Interviewer: The target is a cyclophilin-like domain-containing protein from Bacillota: MPAAEQLVRVTDSQGTTLTLHLNGSPAAKDLCAQLPLDIAVENYSTNEKIFYPPKKLNTADTPMAKPKVGMVAYYAPWDDVVLFYAPLNGGELYELGYVEEDAGQIEKLSGTLHIEQVHP

The starting minibinder is: NNMRLIRIDVIVRPEPGDTDKEVERRARDAVAERLDGFDINIADAEVEVEVDEDGTAYATAEAYQ

Here is the predicted structure of the unmutated complex.
């Protein structure tokens, strides 16, 4: 079977819940292989919620794209996973997927995330 | 060949509270934005970033178009 879309649930300590739709790229699979995680989320700038997976992701054969609101990405120089809630001018990041919920839900994330794969 | 060398130089001053890592990121973002104007992915460019002792980032990028 070709790699299916991977669903990941993110819940913060205040009950904010997001569903990530991850693609079948090597980097997305590497993220899924590290789940479940309990890990701090940080805000970066005015457009990103980020977390640092314990092991860096394999970016070989992983597509890059210009960031857009709702994108799940990997920023290799920092080894962090990014959830965009506002645009970034310029740049391309490794695309891992997208967030089902609106930017406002992404922007609310704080504290510690519980991240787990969802099985249909 | 007919390819044109694109060279970009960017200087980014630190903002209050910036770590070296953060000012470097802003410099890389600025380089990426400039390269996007040439339809060049930063991953296809050779990029060097230095942060000096005052916390200022100096980034250079070279790529072919």
């Amino acid at each position: 079977m070709p790699a299916a879309e991977q669903l990941v649930r993110v819940t913060d300590s205040q009950g904010t819940t997001l569903t990530l739709h991850l693609n079948g790229s090597p980097a997305a699979k590497d993220l899924c292989a590290q789940l479940p995680l309990d890990i701090a989320v940080e805000n970066y700038s005015t457009n990103e919620k980020i977390f640092y997976p314990p092991k860096k992701l394999n970016t070989a054969d992983t597509p890059m794209a210009k960031p857009k609101v709702g994108m799940v990405a990997y920023y290799a120089p920092w080894d962090d996973v990014v959830l965009f809630y506002a645009p970034l001018n310029g740049g391309e990041l490794y695309e891992l997927g997208y967030v089902e919920e609106d930017a406002g839900q992404i922007e609310k994330l704080s504290g510690t995330l519980h991240i787990e794969q969802v099985h249909p | 060949n007919n390819m044109r060398l694109i060279r970009i130089d960017v200087i980014v001053r630190p903002e209050p509270g910036d770590t070296d890592k953060e000012v470097e990121r802003r410099a890389r973002d600025a380089v990426a934005e400039r390269l996007d104007g040439f339809d060049i992915n930063i991953a296809d460019a050779e990029v060097e970033v230095e942060v000096d002792e005052d916390g200022t980032a100096y980034a250079t990028a070279e790529a072919y178009q």

Designer: Every structure and every effect on binding here comes from computation, not experiment.

Interviewer: The first mutant combines R25→D, E33→R and D36→E in the binder's first helix. What do the original residues touch, and what happens?

Designer: The starting design has no reliable placement on the target, so their partners are unknown. The mutations are predicted to impair binding. The mutant cannot be placed reliably either, leaving no contacts to explain the loss, and the start remains the incumbent, our best design so far.

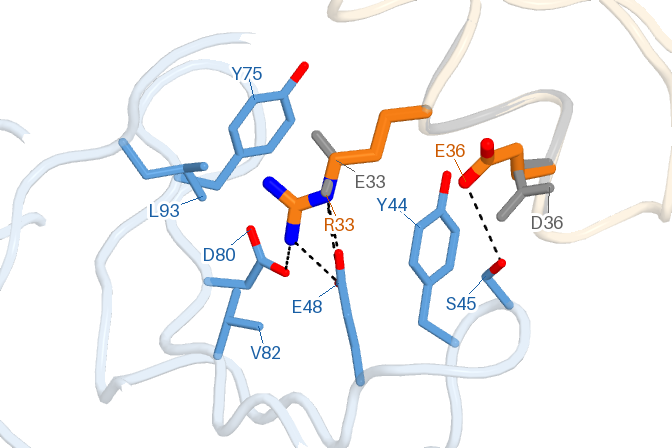
E33→R and D36→E, with the old binder laid onto the new pose, showing old side chains in gray, new ones in orange and target residues, including Y44, E48 and Y75, in blue. Here and below, any dashes link polar atoms that lie close in one sampled model; the text counts only contacts that most of the models share.

Interviewer: What about R26→Q, D29→E and E33→Q in the same helix, again with no known partners?

Designer: Predicted affinity falls. The binder's position is still uncertain, so I cannot offer a structural reason, and none of these mutations is kept.

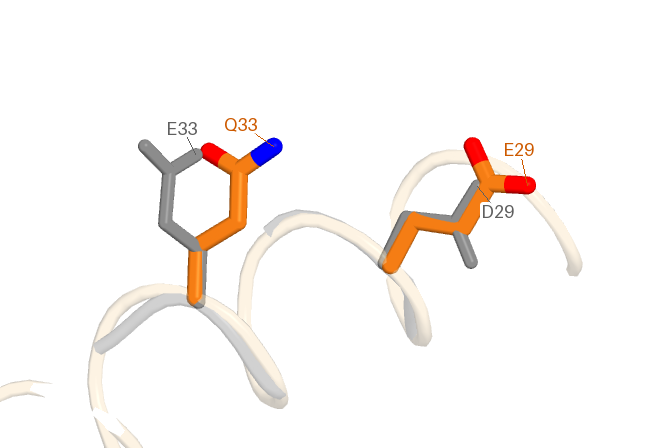
D29→E and E33→Q, with the old binder laid onto the new pose and no target residue near enough to draw.

Interviewer: And D29→F alone, replacing that small helix acid with an aromatic ring?

Designer: It is predicted to impair binding. The added hydrophobic surface does not settle the binder into a defined site, and the start stays the incumbent.

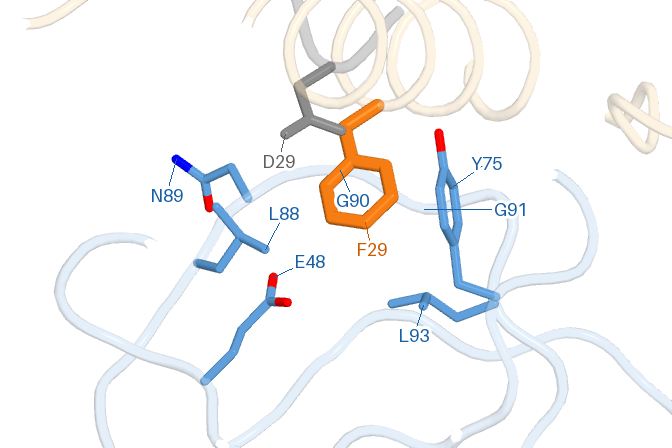
D29→F with target residues including E48, Y75 and L88.

Interviewer: Next is E22→R in the helix, with A43→L and D44→K in a loop. None of the old residues has an assignable contact. How does it fare?

Designer: Predicted affinity rises sharply, and this becomes the incumbent. The binder now has a well-defined placement. Its R22 rests against target Y44, its L43 against target M64, E92 and Y94, and its K44 against target M64. Leucine plausibly covers nonpolar surface that alanine cannot reach, while trading two acids for two bases may suit a site bearing the target's E48 and E92. The three arrive together, so none gets sole credit.

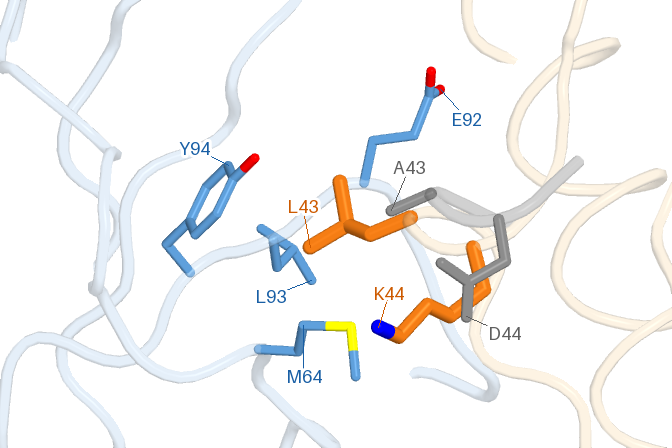
A43→L and D44→K with target M64, E92, L93 and Y94.

Interviewer: On that background comes E46→T, in the binder's second strand, where the glutamate has no lasting contact with the target. What follows?

Designer: It is predicted to improve binding, so T46 joins the incumbent. The threonine makes no lasting contact either. Its branched side chain generally suits strands and might steady the binder's fold, but that is only an inference.

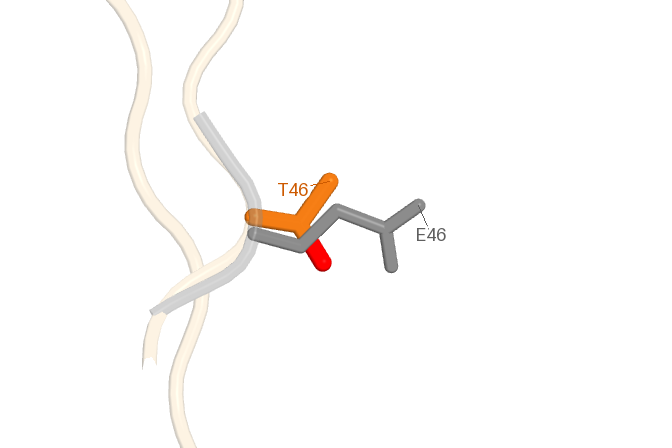
E46→T, with no target residue close enough to show.

Interviewer: Now D29→F is tried on this incumbent, where the aspartate just grazes target Y75, L88 and G90. What does the ring do here?

Designer: Predicted affinity falls steeply, and the binder keeps D29. Yet F29 lies against target E48, Y75, L88 and G91. The binder also gains a backbone hydrogen bond from R22 to target Y44 and a salt bridge from R25 to target D80. Those gains do not explain the loss. Perhaps the ring crowds the helix or shields the target's charged E48 from water; more contact need not mean a better fit.

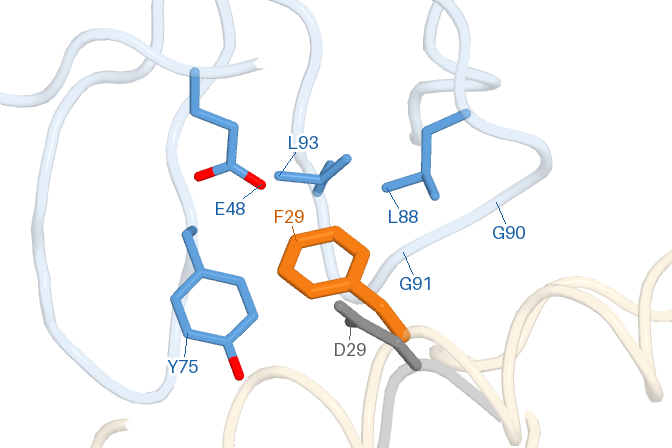
D29→F with target residues including E48, Y75, L88 and G91.

Interviewer: Suppose D29→F comes with D18→E in a loop and V31→A in the helix, two positions without a steady target partner?

Designer: That is predicted to impair binding severely, and the mutant has no trustworthy placement. The phenylalanine is a reasonable suspect, given its effect alone, though the other mutations may contribute. The incumbent stands.

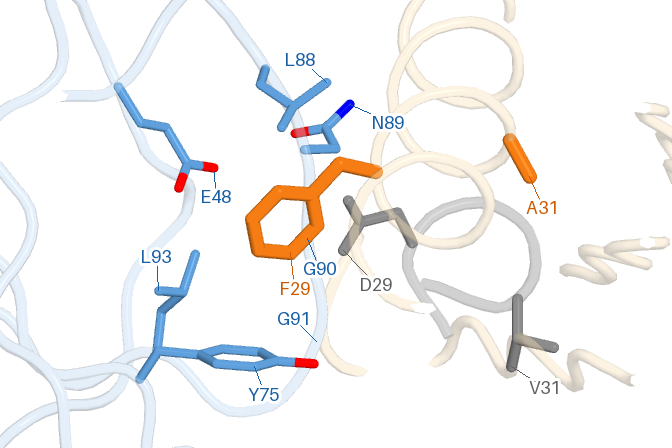
D29→F and V31→A with target residues including Y75, L88 and N89.

Interviewer: Another mutant joins D29→F to F38→Y in the helix and E48→R in the second strand. Neither the binder's F38 nor its own E48 steadily touches the target. What is the result?

Designer: A large fall in predicted affinity, so it is discarded. F29 again meets target E48, Y75, L88 and G91, while binder Y38 and R48 find no steady partner. Binder R25 gains the salt bridge to target D80, but binder R28 loses its packing against target P77. The ring may be shifting how the helix sits.

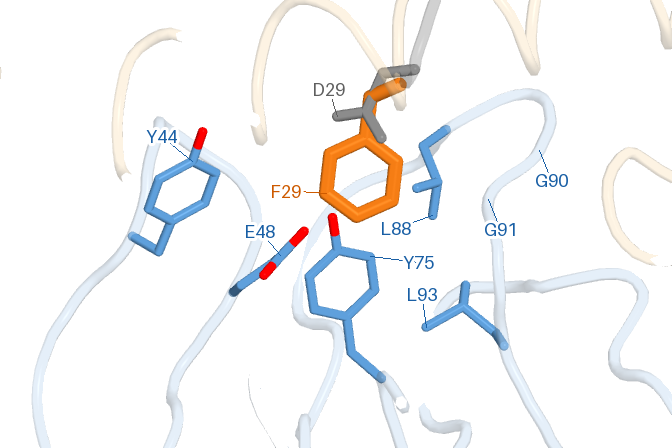
D29→F with target residues including Y44, E48, Y75 and L88.

Interviewer: What about D29→F and F38→Y with V23→T, at a helix valine that has no regular target contact?

Designer: Predicted affinity drops far below the incumbent's, and the binder's placement becomes uncertain. Adding hydroxyl groups at two nonpolar positions could disturb the fold, but I cannot separate that from the effect of F29.

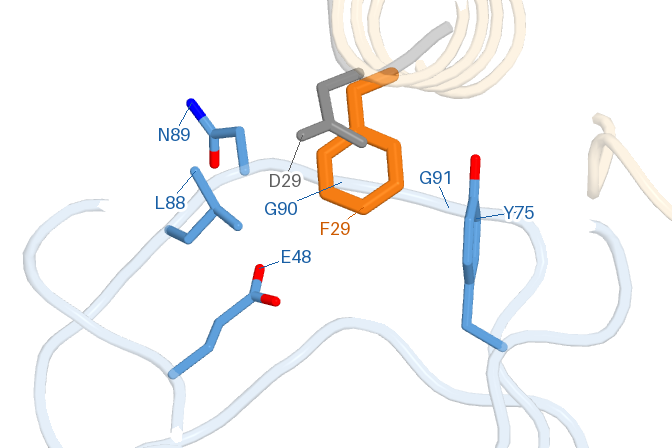
D29→F with target E48, Y75 and L88 through G91.

Interviewer: And V23→T and D29→F with I8→V, shortening a first-strand residue that also lacks a steady target contact?

Designer: This too is predicted to impair binding greatly, with no dependable placement, and it is dropped. Every mutant carrying F29 has lost ground whatever its companions, which points to the ring as a shared liability.

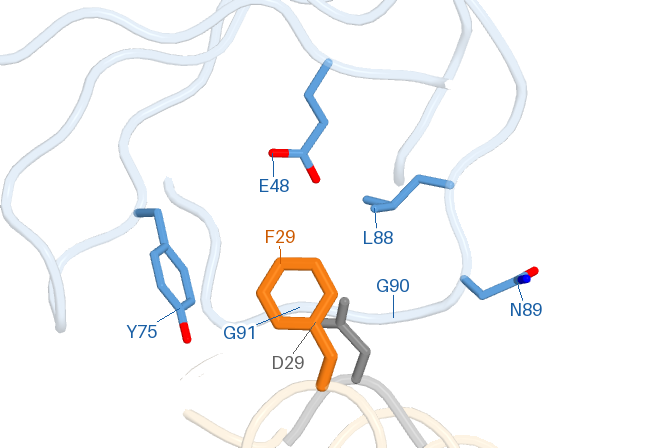
D29→F with target residues including E48, Y75, N89 and G90.

Interviewer: E24→D shortens a helix side chain while keeping its charge. The glutamate has no persistent target contact. Does it matter?

Designer: Predicted affinity falls sharply, and the binder no longer has a clear position on the target, so E24 stays. Contacts do not account for this. Aspartate favors helices less than glutamate does, so it may unsettle the helix that presents much of the binding face.

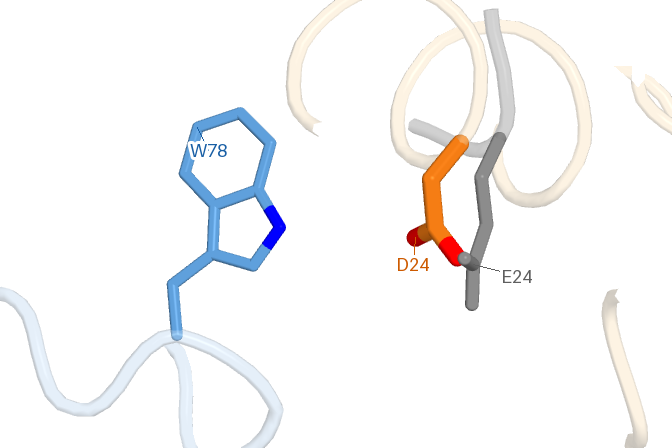
E24→D with target W78.

Interviewer: Next are R13→P, R22→E and K44→A. In the binder, loop residue R13 has no steady partner, R22 leans on target Y44, and K44 on target M64. What happens?

Designer: The set is predicted to impair binding heavily and is not kept. Binder P13 makes no steady contact, E22 only brushes target Y44 and W78, and A44 scarcely reaches target M64. Binder N41 also loses its hydrogen bond to the backbone of target A65, and binder I42 its packing against target G91. The helix and loop seem to loosen together, though the blame cannot be divided.

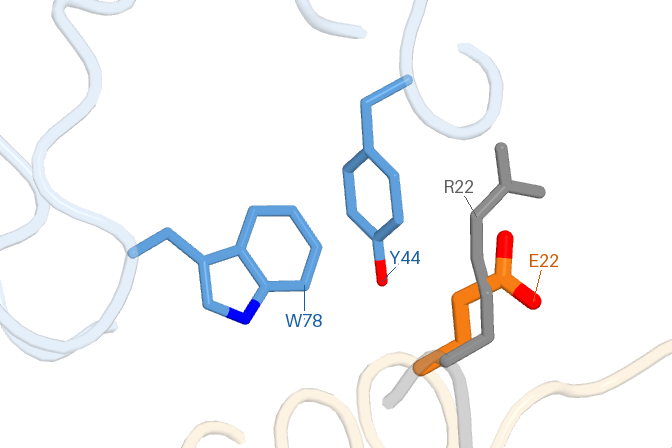
R22→E with target Y44 and W78.

Interviewer: What does R13→P do by itself?

Designer: Predicted affinity falls, though less than with all three mutations, and R13 is retained. Like the arginine, proline has no steady target contact. Its restricted backbone may suit this loop poorly.

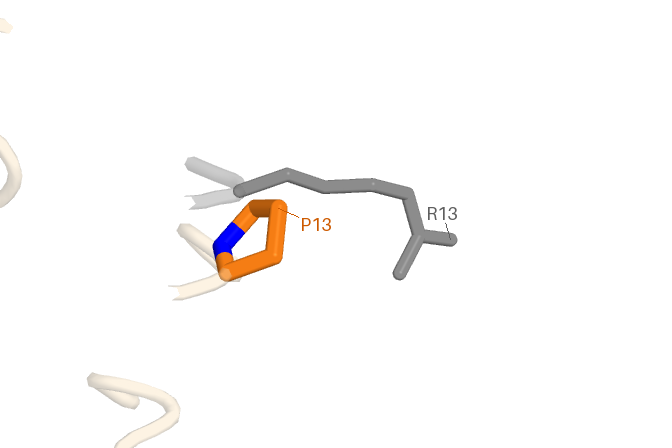
R13→P, with no target residue within drawing range.

Interviewer: Nearby, E15→K reverses the charge of another loop residue without a lasting target contact. How does that go?

Designer: It is predicted to impair binding, so the incumbent holds. The lysine finds no steady partner, and binder N41 loses its hydrogen bond to target A65, suggesting an indirect effect. Simply making the binder more positive does not appear to be enough.

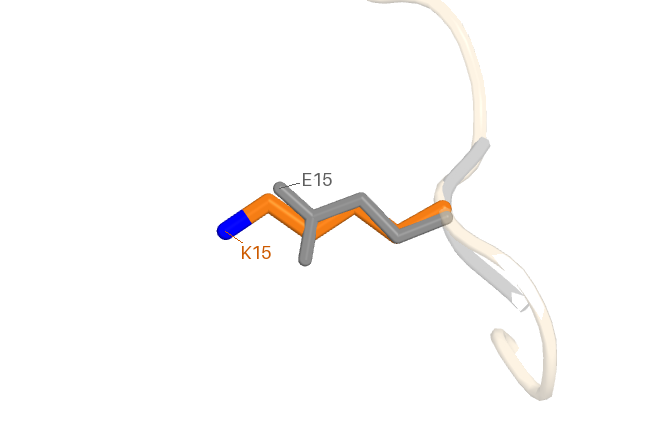
E15→K, with no target residue near enough to appear.

Interviewer: R22→Q puts a neutral amide in place of the helix arginine that lies against target Y44. What is the outcome?

Designer: Predicted affinity falls, and R22 stays. Glutamine keeps no steady target contact, and the bond from binder N41 to target A65 disappears again. This single mutation supports a role for the arginine itself, whose long chain and flat, charged tip plausibly suit the tyrosine ring.

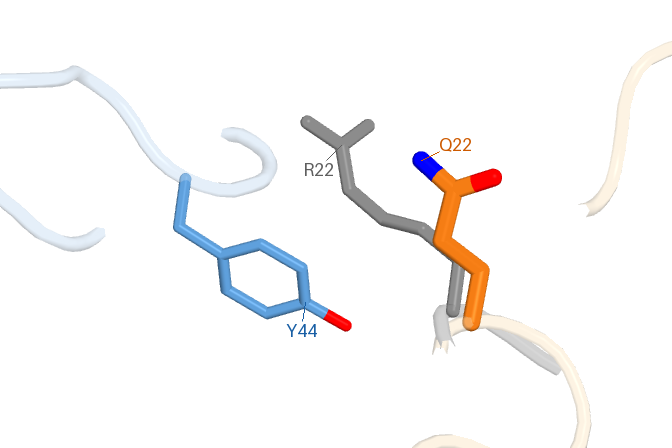
R22→Q with target Y44.

Interviewer: Consider K21→E and R28→E in the helix, with N41→R in the loop. What do those positions do, and how does the mutant fare?

Designer: Binder K21 rests on target W78. Binder R28 lies against target P77 and E92, forming a salt bridge with the latter, while binder N41 touches target M64 and hydrogen bonds to the A65 backbone. Replacing all three is predicted to impair binding severely, and the mutant is set aside. It has no reliable placement from which to read contacts. An acid at binder position 28 would probably repel target E92, and arginine may be too long to reproduce the asparagine's bond, but neither effect is isolated.

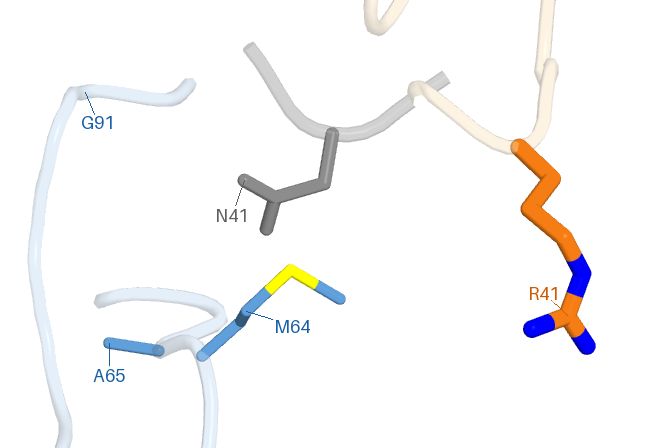
N41→R with target M64, A65 and G91, the mutant laid onto the earlier design's pose.

Interviewer: What about R25→Q and E33→K in the helix, with L43→Y in the loop?

Designer: Binder R25 sits against target Y44, Y75 and W78 and forms a salt bridge with target E48. Binder E33 touches target N89, and binder L43 covers target M64, E92 and Y94. With the mutations, predicted affinity falls steeply, leaving the incumbent in place. The mutant's position is unresolved. Glutamine cannot supply the salt bridge, and tyrosine may be too bulky for the leucine's place, though any of the three could be responsible.

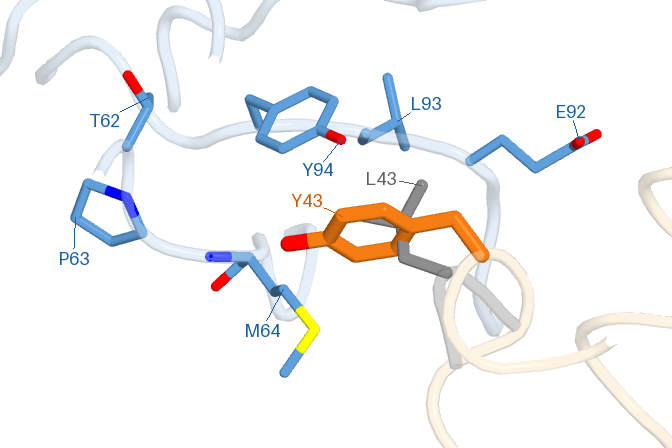
L43→Y with target residues including M64, E92 and Y94, the mutant laid onto the earlier design's pose.

Interviewer: Now take R22→H, N41→S and T46→E. These replace the helix contact with target Y44, the loop contact with target M64 and A65, and the strand threonine with no steady partner. What happens?

Designer: The combination is predicted to impair binding greatly and is not adopted. Binder H22 meets target Y44 and W78, and binder D29 settles against target G90. Binder S41 still touches target M64 but lacks the hydrogen bond, perhaps because serine is too short. Binder E46 has no steady contact, but it reverses an earlier favorable mutation, which probably adds to the loss.

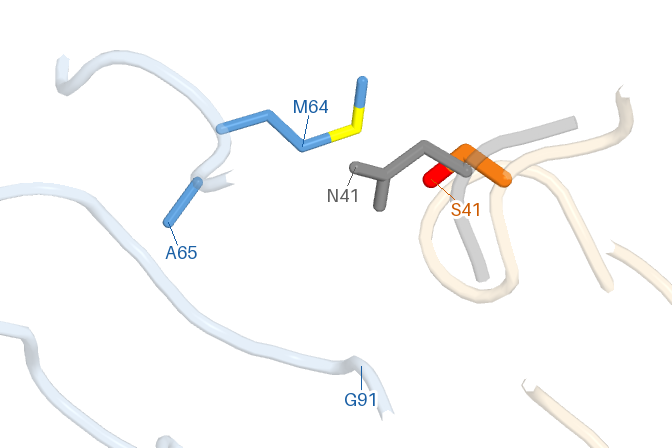
N41→S with target M64, A65 and G91.

Interviewer: Which design is best overall?

Designer: The incumbent carrying E22→R, A43→L, D44→K and E46→T, with a confidently modelled interface and predicted binding far better than the start's. Its sequence is: NNMRLIRIDVIVRPEPGDTDKRVERRARDAVAERLDGFDINILKATVEVEVDEDGTAYATAEAYQ

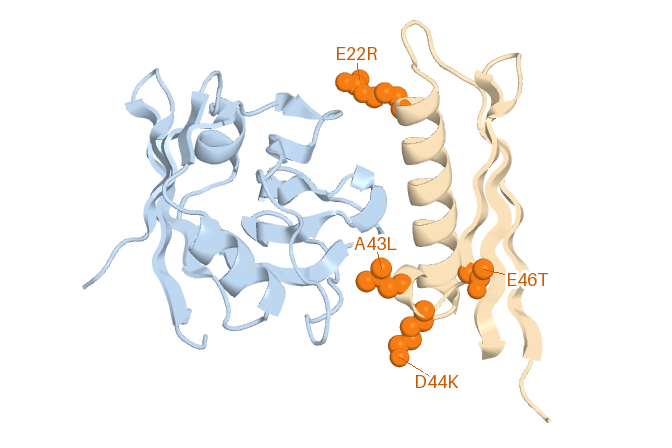
The whole final complex, with the target pale blue, the binder pale orange and side chains that differ from the start as orange spheres.

Interviewer: So what does this target want from a binder?

Designer: The predictions favor a helix that lays long, basic side chains across the target's aromatic residues and beside its acids. Binder K21 meets target W78, R22 meets target Y44, R25 pairs with target E48 among the aromatics, and R28 pairs with target E92. Of these, only R22 is tested alone. Farther along, the binder's small A32 fits against target G90 and G91, and its E33 touches target N89.

They also favor a loop that grips around target M64. On the binder, that means asparagine at 41 to bond with the target's A65 backbone, aliphatic I42 and L43 against target G91, E92 and Y94, and a long lysine at 44, although the evidence comes from contacts and combined mutations. Away from the interface, threonine is preferred over glutamate at binder position 46.

The predictions argue against phenylalanine at binder position 29, even when it adds contacts, and against stripping positive charge from the helix face. They also disfavor proline at 13, lysine at 15 and especially aspartate at 24, so a binder position with no steady target contact is not automatically free to change.